# Interface changes in a nanobody against an ACB domain-containing protein

An arginine on a loop of the target, an ACB domain-containing protein, meets two acidic side chains of the starting nanobody. Beside it lies a hydrophobic helical surface bordered by lysines. All structures and binding effects described here are computed, not measured.

Target: MSDLKKQFEKAAKDIMSLADRPDNDTMLRLYGLYKQGSEGDVKGPKPGFFDFVGTAKYEAWEKMAGTDSEQAMKKYVDLVKKLVG

Starting nanobody: QWQLVESGGGLVQAGGSLRLSCTASGHTFFIEEMGWYRQTAGNEREWVALIDDDGSTAYADSVKGRFTISRDNAKNTVYLQMNSLKPEDTAVYYCAAESLIFDDGKHWGQGTPVTVSS

A model of the two together, with the target as the first chain:
């Protein structure tokens, strides 16, 4: 397992230890970076209009399309580090 | 990560009322949205009502004016006050919750049955 991938997996666990809930934009950016890093560009059908959270998550991942997966992992790790302190 | 437990279902006459409760436990810190869905045998689950963490609500057209969703964030509990019940409201009612941050979709409770007799 690469060092970056280990850091990425640790960052995903560290989110569980946050003292304060991040704002919605930060949570969605974390989600988008996580998906781009782990799965690459957005895929699958967009959720139905009534599914507000599902749509927001799909759009957050969609915004990352074209970002290199390792760059997304680095950005995710950096963002989690800022939140954890 | 988190569990949802529904309660409050039962048998009620048409025109009557019931109050459903759903309590979340576990890593509830990240729950953004909670809501109620319902399902009859042989059909897909139908959206009923949603409430987000700031208290904004949305309702399916079939229940507007009759059902009210509310939330007690301190207790991690969402309520569905169901008034003016009709036989067509008969279903198993499911609590659902979702976070903005996790890639695990909607979490569902086990369901609480509601029967509205004519």
């Amino acid at each position: 397992m690469s060092d970056l991938k280990k850091q990425f997996e640790k960052a995903a666990k560290d989110i569980m230890s946050l003292a304060d809930r991040p704002d919605n934009d930060t949570m969605l950016r974390l989600y988008g970076l996580y998906k781009q890093g782990s799965e690459g560009d957005v895929k699958g059908p967009k959720p139905g209009f009534f599914d507000f959270v599902g749509t927001a998550k799909y759009e957050a991942w969609e915004k990352m399309a074209g970002t290199d997966s390792e760059q997304a992992m680095k950005k995710y790790v950096d963002l989690v580090k800022k939140l954890v302190g | 990560q988190w569990q949802l437990v529904e309660s409050g279902g039962g048998l009620v006459q048409a025109g009557g009322s019931l109050r459903l409760s759903c309590t979340a436990s576990g890593h509830t810190f990240f729950i953004e949205e909670m809501g109620w869905y319902r399902q009859t045998a042989g059909n897909e689950r139908e959206w009923v009502a949603l409430i987000d963490d700031d208290g904004s609500t949305a309702y399916a057209d079939s229940v507007k004016g009759r059902f009210t969703i509310s939330r007690d964030n301190a207790k991690n509990t969402v309520y569905l006050q169901m008034n003016s019940l009709k036989p067509e409201d008969t279903a198993v009612y499911y609590c659902a919750a979702e976070s903005l941050i996790f890639d695990d979709g909607k979490h569902w409770g086990q369901g609480t049955p509601v029967t509205v007799s004519s």

Numbering is sequential along each chain and follows no antibody scheme. Each variant is made from and compared with the template, the best design so far.

## F29L

Binder F29, in CDR1, rests against target D20 and R21. The model predicts essentially unaltered binding for F29L, and the template stays. Leucine touches target R21 and forms a backbone hydrogen bond with it, which may offset the lost D20 contact.

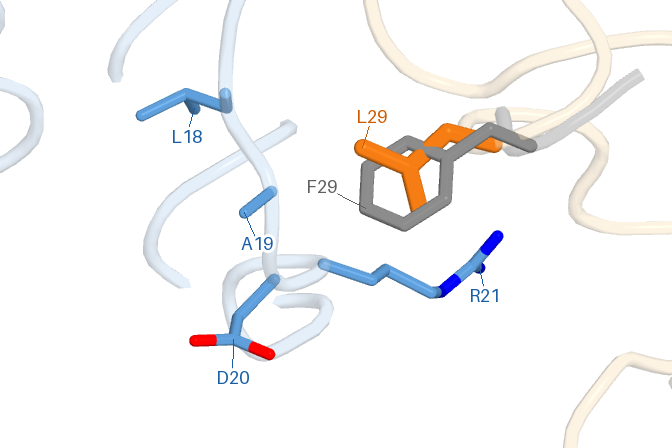
F29L beside target L18, D20 and R21, with the old side chain gray, the new one orange and target residues blue. Each close-up shows one of several predicted models, with close polar atoms joined by dashes; some don't hold up in repeat predictions, and the text doesn't count them.

## F29W

Tryptophan enlarges the ring lying against target D20 and R21. The change is predicted to hurt binding and is dropped. No reliable pose emerges, so excess bulk is only a possible cause.

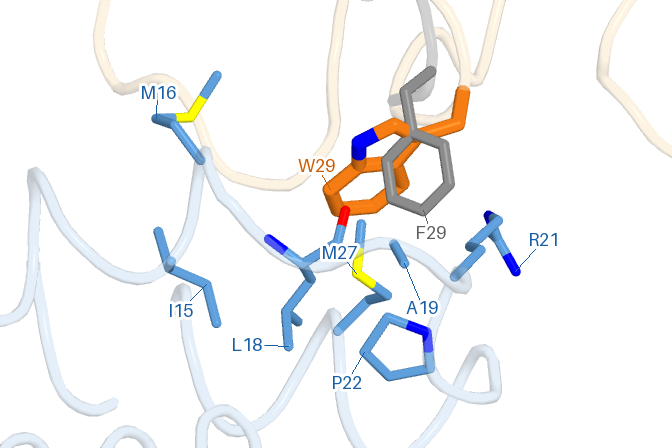
F29W near target L18, A19 and R21.

## L100R + I101L

In CDR3, L100 contacts target N24, M27, L28 and V53, while binder I101 contacts target I15, M27 and L30. The double variant is expected to bind worse and is set aside. Its pose is uncertain. A charge on this largely nonpolar surface could be costly, but neither change is tested alone.

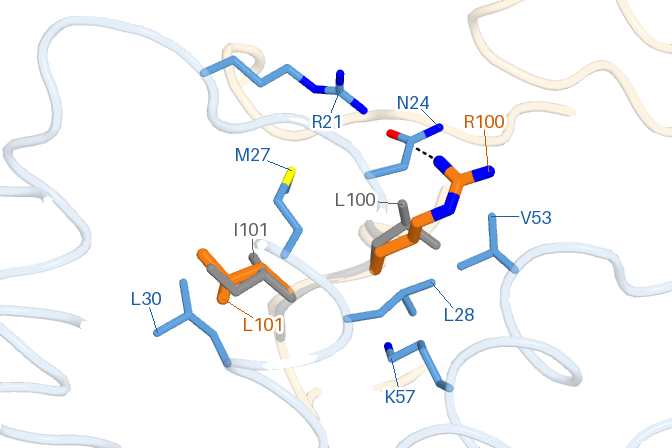
L100R + I101L near target M27, L28, L30 and V53.

## F102V

Binder F102 covers target I15 and M16, and its backbone hydrogen-bonds to target K57. Modelled binding is about the same with valine, and F102 stays. Valine makes no persistent contact, but shifts elsewhere may compensate, including a hydrogen bond from binder E33 to the target V53 backbone.

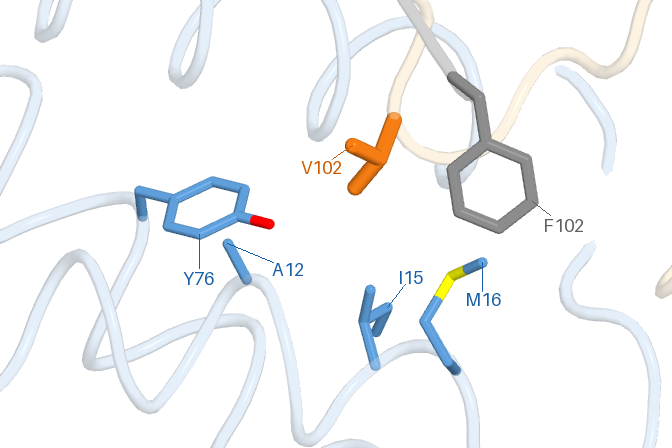
F102V near target A12, I15 and M16.

## E33R + F102H

Binder E33 touches target V53 and sits near the like charge of target D51; binder F102 covers target I15 and M16. Replacing both hurts predicted binding, and neither change is kept. Arginine might seem to relieve a repulsion, but without a dependable pose or single variants the loss cannot be assigned.

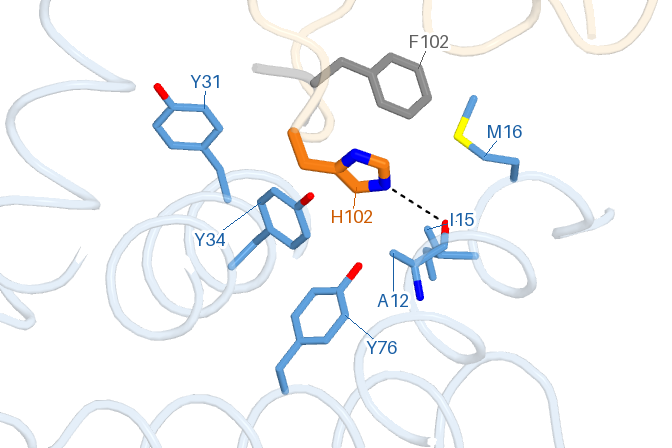
F102H near target I15, M16 and Y31.

## F30L + S99T

Binder F30 lies against target I15 and L18, and the backbone of binder S99 hydrogen-bonds to target K57. This variant is expected to bind worse and is dropped. Its contacts are unresolved; the lost ring, the branched threonine or both could be responsible.

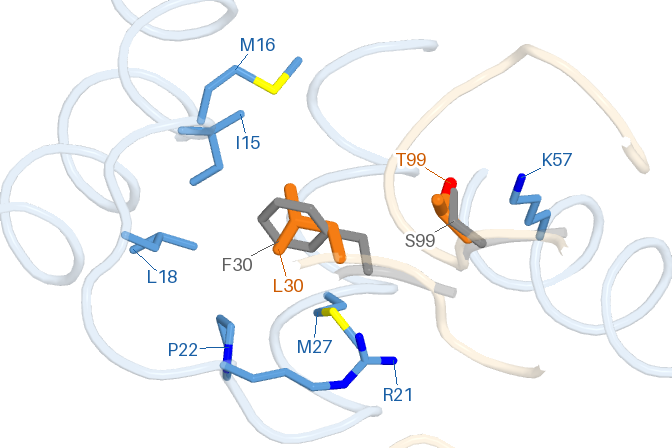
F30L + S99T with target I15, L18 and K57.

## F29S

Serine replaces the binder ring that meets target D20 and R21. The model predicts impaired binding, so the template stands. The pose is unreliable, but a small polar side chain plausibly offers too little surface to this loop.

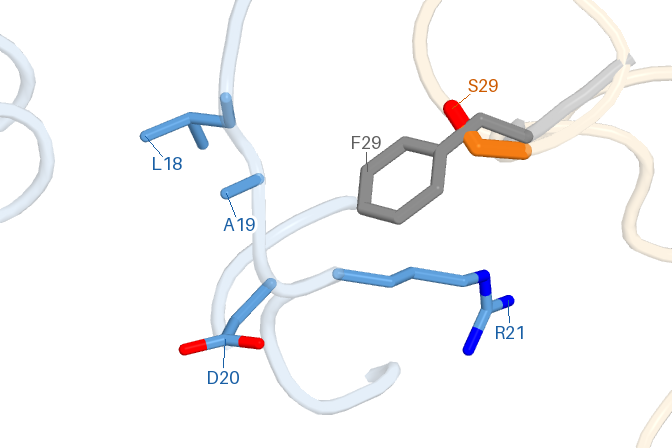
F29S beside target D20 and R21.

## F30W

Tryptophan replaces binder F30 against target I15 and L18. The change is roughly neutral for computed binding and is not kept. The larger ring retains both contacts and reaches target P22 and M27, suggesting that there is room for it, though without clear benefit.

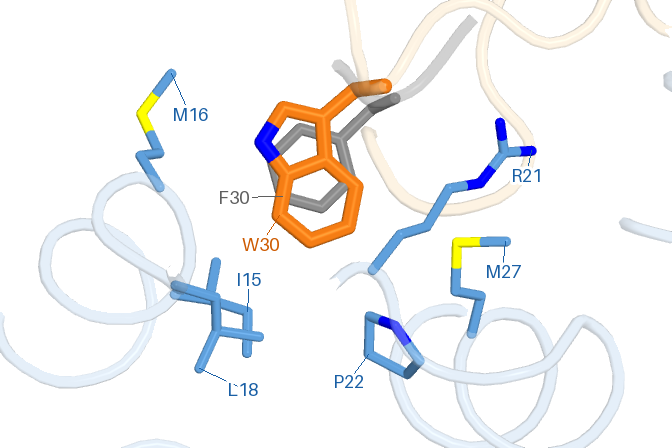
F30W among target I15, L18, P22 and M27.

## S99V

Valine replaces binder S99, whose contact with target K57 runs through the backbone. The variant is expected to bind worse and is discarded. No trustworthy pose is available. Valine, like threonine, branches next to the backbone and may disturb the local shape of CDR3.

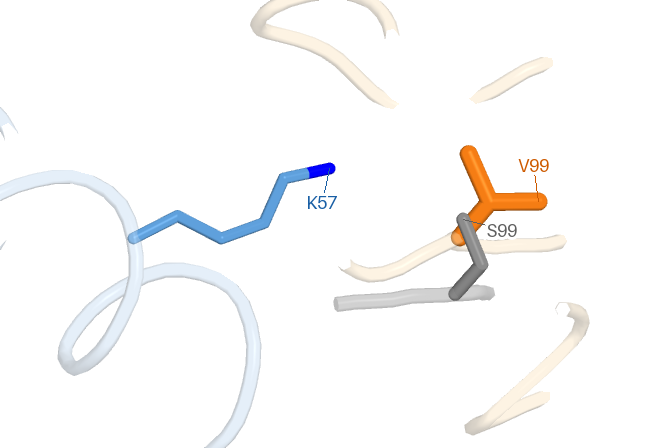
S99V beside target K57.

## D53H

Binder D53, in CDR2, forms a salt bridge with target R21. The model predicts improved binding for D53H, which becomes the template. Histidine both hydrogen-bonds to that arginine and lies against it, and the binder I31 backbone gains a hydrogen bond to it too. Together these appear to outweigh the lost charge pair.

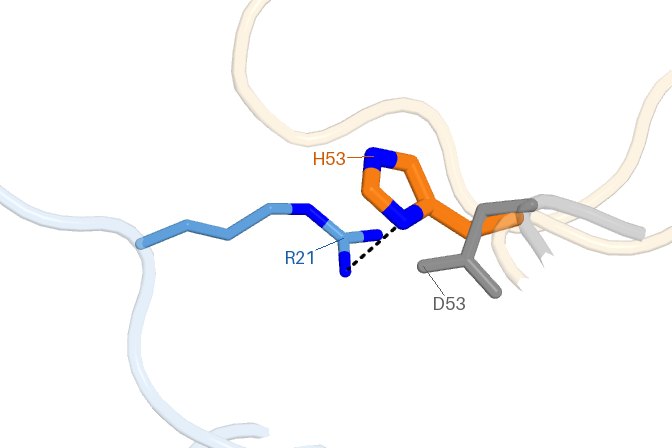
D53H beside target R21.

## K106G

Binder K106, in CDR3, forms a salt bridge with target D51. The change to glycine is about neutral for predicted binding, and lysine stays. Glycine only grazes target F49, but binder Y37 hydrogen-bonds to that residue's backbone and binder E33 meets target F50, perhaps compensating.

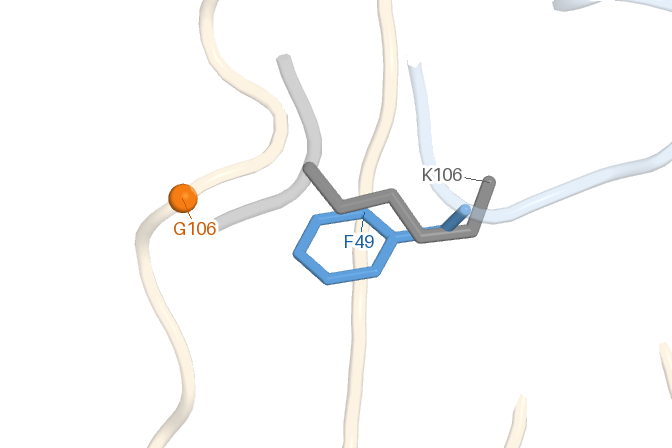
K106G near target F49, with the old binder laid onto the new pose.

## F30R

Arginine replaces the binder ring seated on target I15 and L18. This variant is expected to bind far worse and is rejected. No pose is dependable, but the loss fits the cost of putting a charge into a hydrophobic patch.

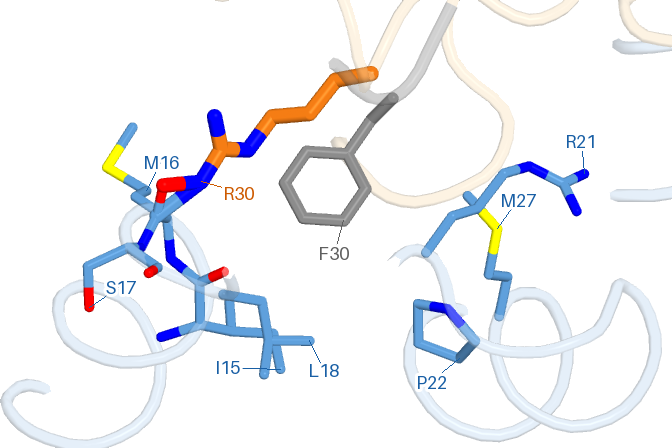
F30R among target I15, L18, R21 and M27.

## F29L on the D53H template

Binder F29 now has a backbone hydrogen bond to target R21, besides resting against target D20 and R21. Modelled binding improves with leucine, which joins the template. L29 keeps these contacts and adds target L18, while binder F30 reaches target M27, although some packing elsewhere is lost. The same change is neutral in the starting design, so its benefit seems to depend on binder H53, which shares target R21 with it.

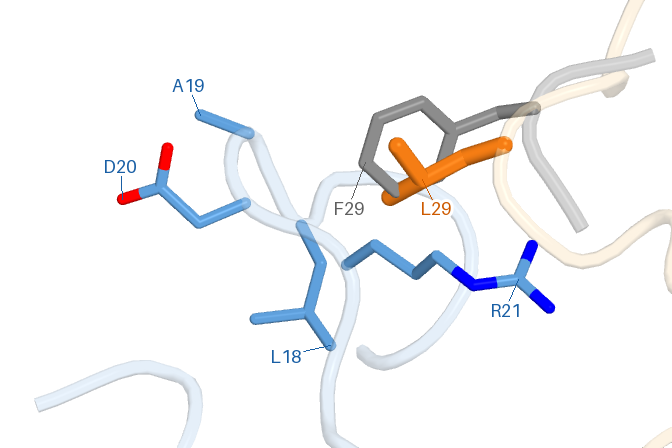
F29L beside target L18, D20 and R21.

## L29I + L100N

Binder L29 contacts target L18, D20 and R21; binder L100 contacts target N24, M27 and L28. The paired change hurts computed binding and is dropped. Isoleucine shifts to target A19 and D20, keeping its backbone bond. Asparagine loses target N24, and binder F30 loses target I15, P22 and M27. Poorer hydrophobic packing is a likely cause, attributable to either change or both.

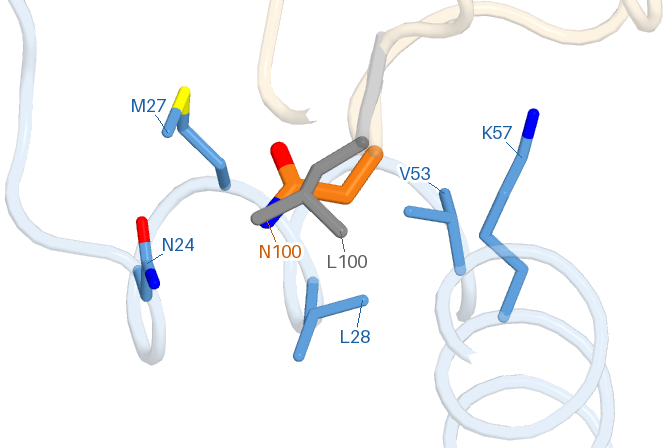
L100N near target N24, M27 and L28.

## F30D

Binder F30 now spans target I15, L18, P22 and M27. The aspartate variant is expected to bind worse, and phenylalanine stays. Aspartate merely brushes target R21 and M27, and is probably too short and polar for this patch.

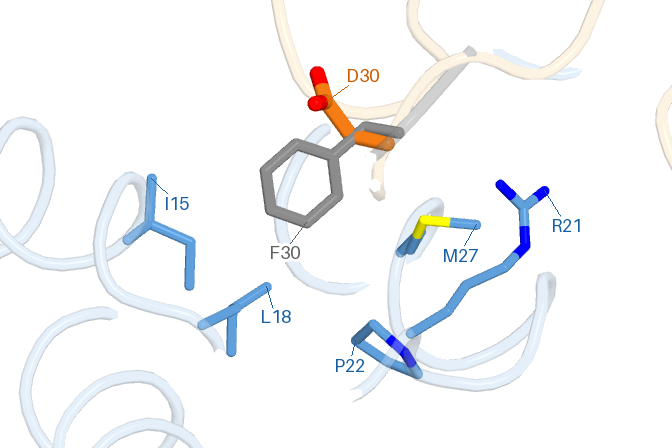
F30D among target I15, L18, R21 and M27.

## A58R + S99E

Binder A58, in CDR2, has no lasting target contact, and binder S99 has its backbone bond to target K57. The model predicts improved binding, and both changes enter the template. Arginine hydrogen-bonds to the target F50 backbone and lies against target F52. Glutamate keeps the backbone bond and adds a salt bridge to target K57. Either new attachment could account for the gain.

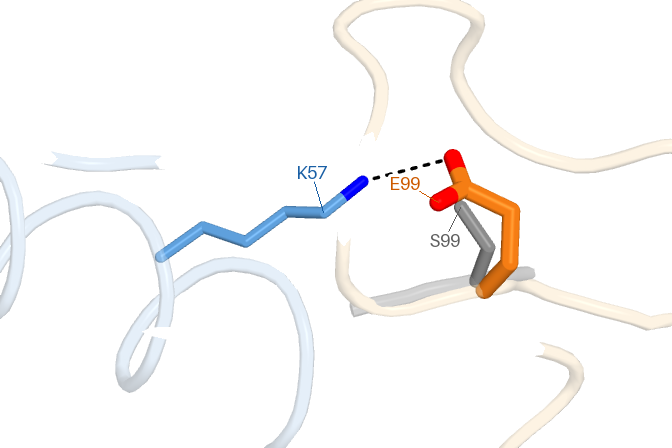
S99E beside target K57.

## E99Q + K106N

Binder E99 and K106 form salt bridges with target K57 and D51, respectively. Changing both to amides is about neutral for predicted binding, and the template stands. Both bridges vanish, while glutamine keeps the backbone bond. New contacts, including binder I101 with target I15 and binder F102 with target Y34, may compensate, or the bridges may contribute little.

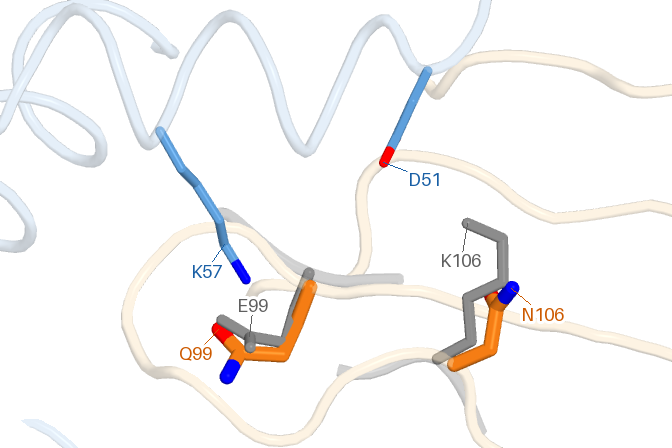
E99Q + K106N with target D51 and K57.

## The final design and what the target favors

The best design carries F29L + D53H + A58R + S99E. Its predicted binding is far better than that of the start, with moderate confidence in the modelled interface.

Final nanobody: QWQLVESGGGLVQAGGSLRLSCTASGHTLFIEEMGWYRQTAGNEREWVALIDHDGSTRYADSVKGRFTISRDNAKNTVYLQMNSLKPEDTAVYYCAAEELIFDDGKHWGQGTPVTVSS

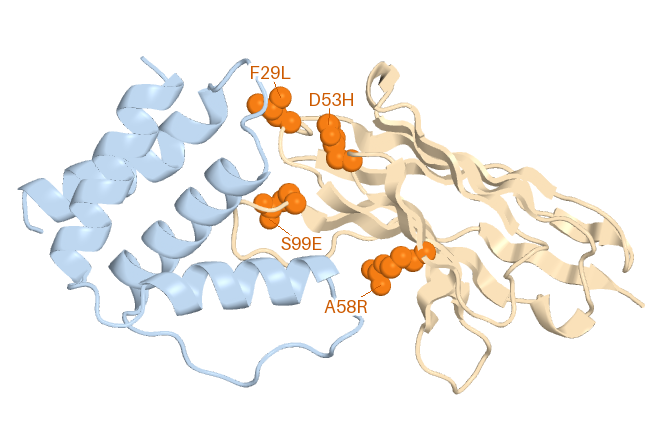
The final complex, with the target pale blue, the binder pale orange and the side chains that differ from the start as orange spheres.

The predictions favor a binder that surrounds target R21 with packing and hydrogen bonds: histidine at binder position 53 and, alongside it, leucine at 29, with binder E32 supplying a salt bridge. The patch formed by target I15, L18, P22 and M27 favors an aromatic residue at binder position 30, either phenylalanine or tryptophan. Binder L100 and I101 cover the adjoining helix, although they are tested only in paired changes.

Binder R58 and E99 are favored as a pair, reaching target F50, F52 and K57. The ring at binder position 102 and the salt bridges at 99 and 106 appear replaceable. The predictions argue against charge at binder position 30, especially arginine, against serine or tryptophan at 29, and against valine at 99. More tentatively, they disfavor polar or charged side chains at 100.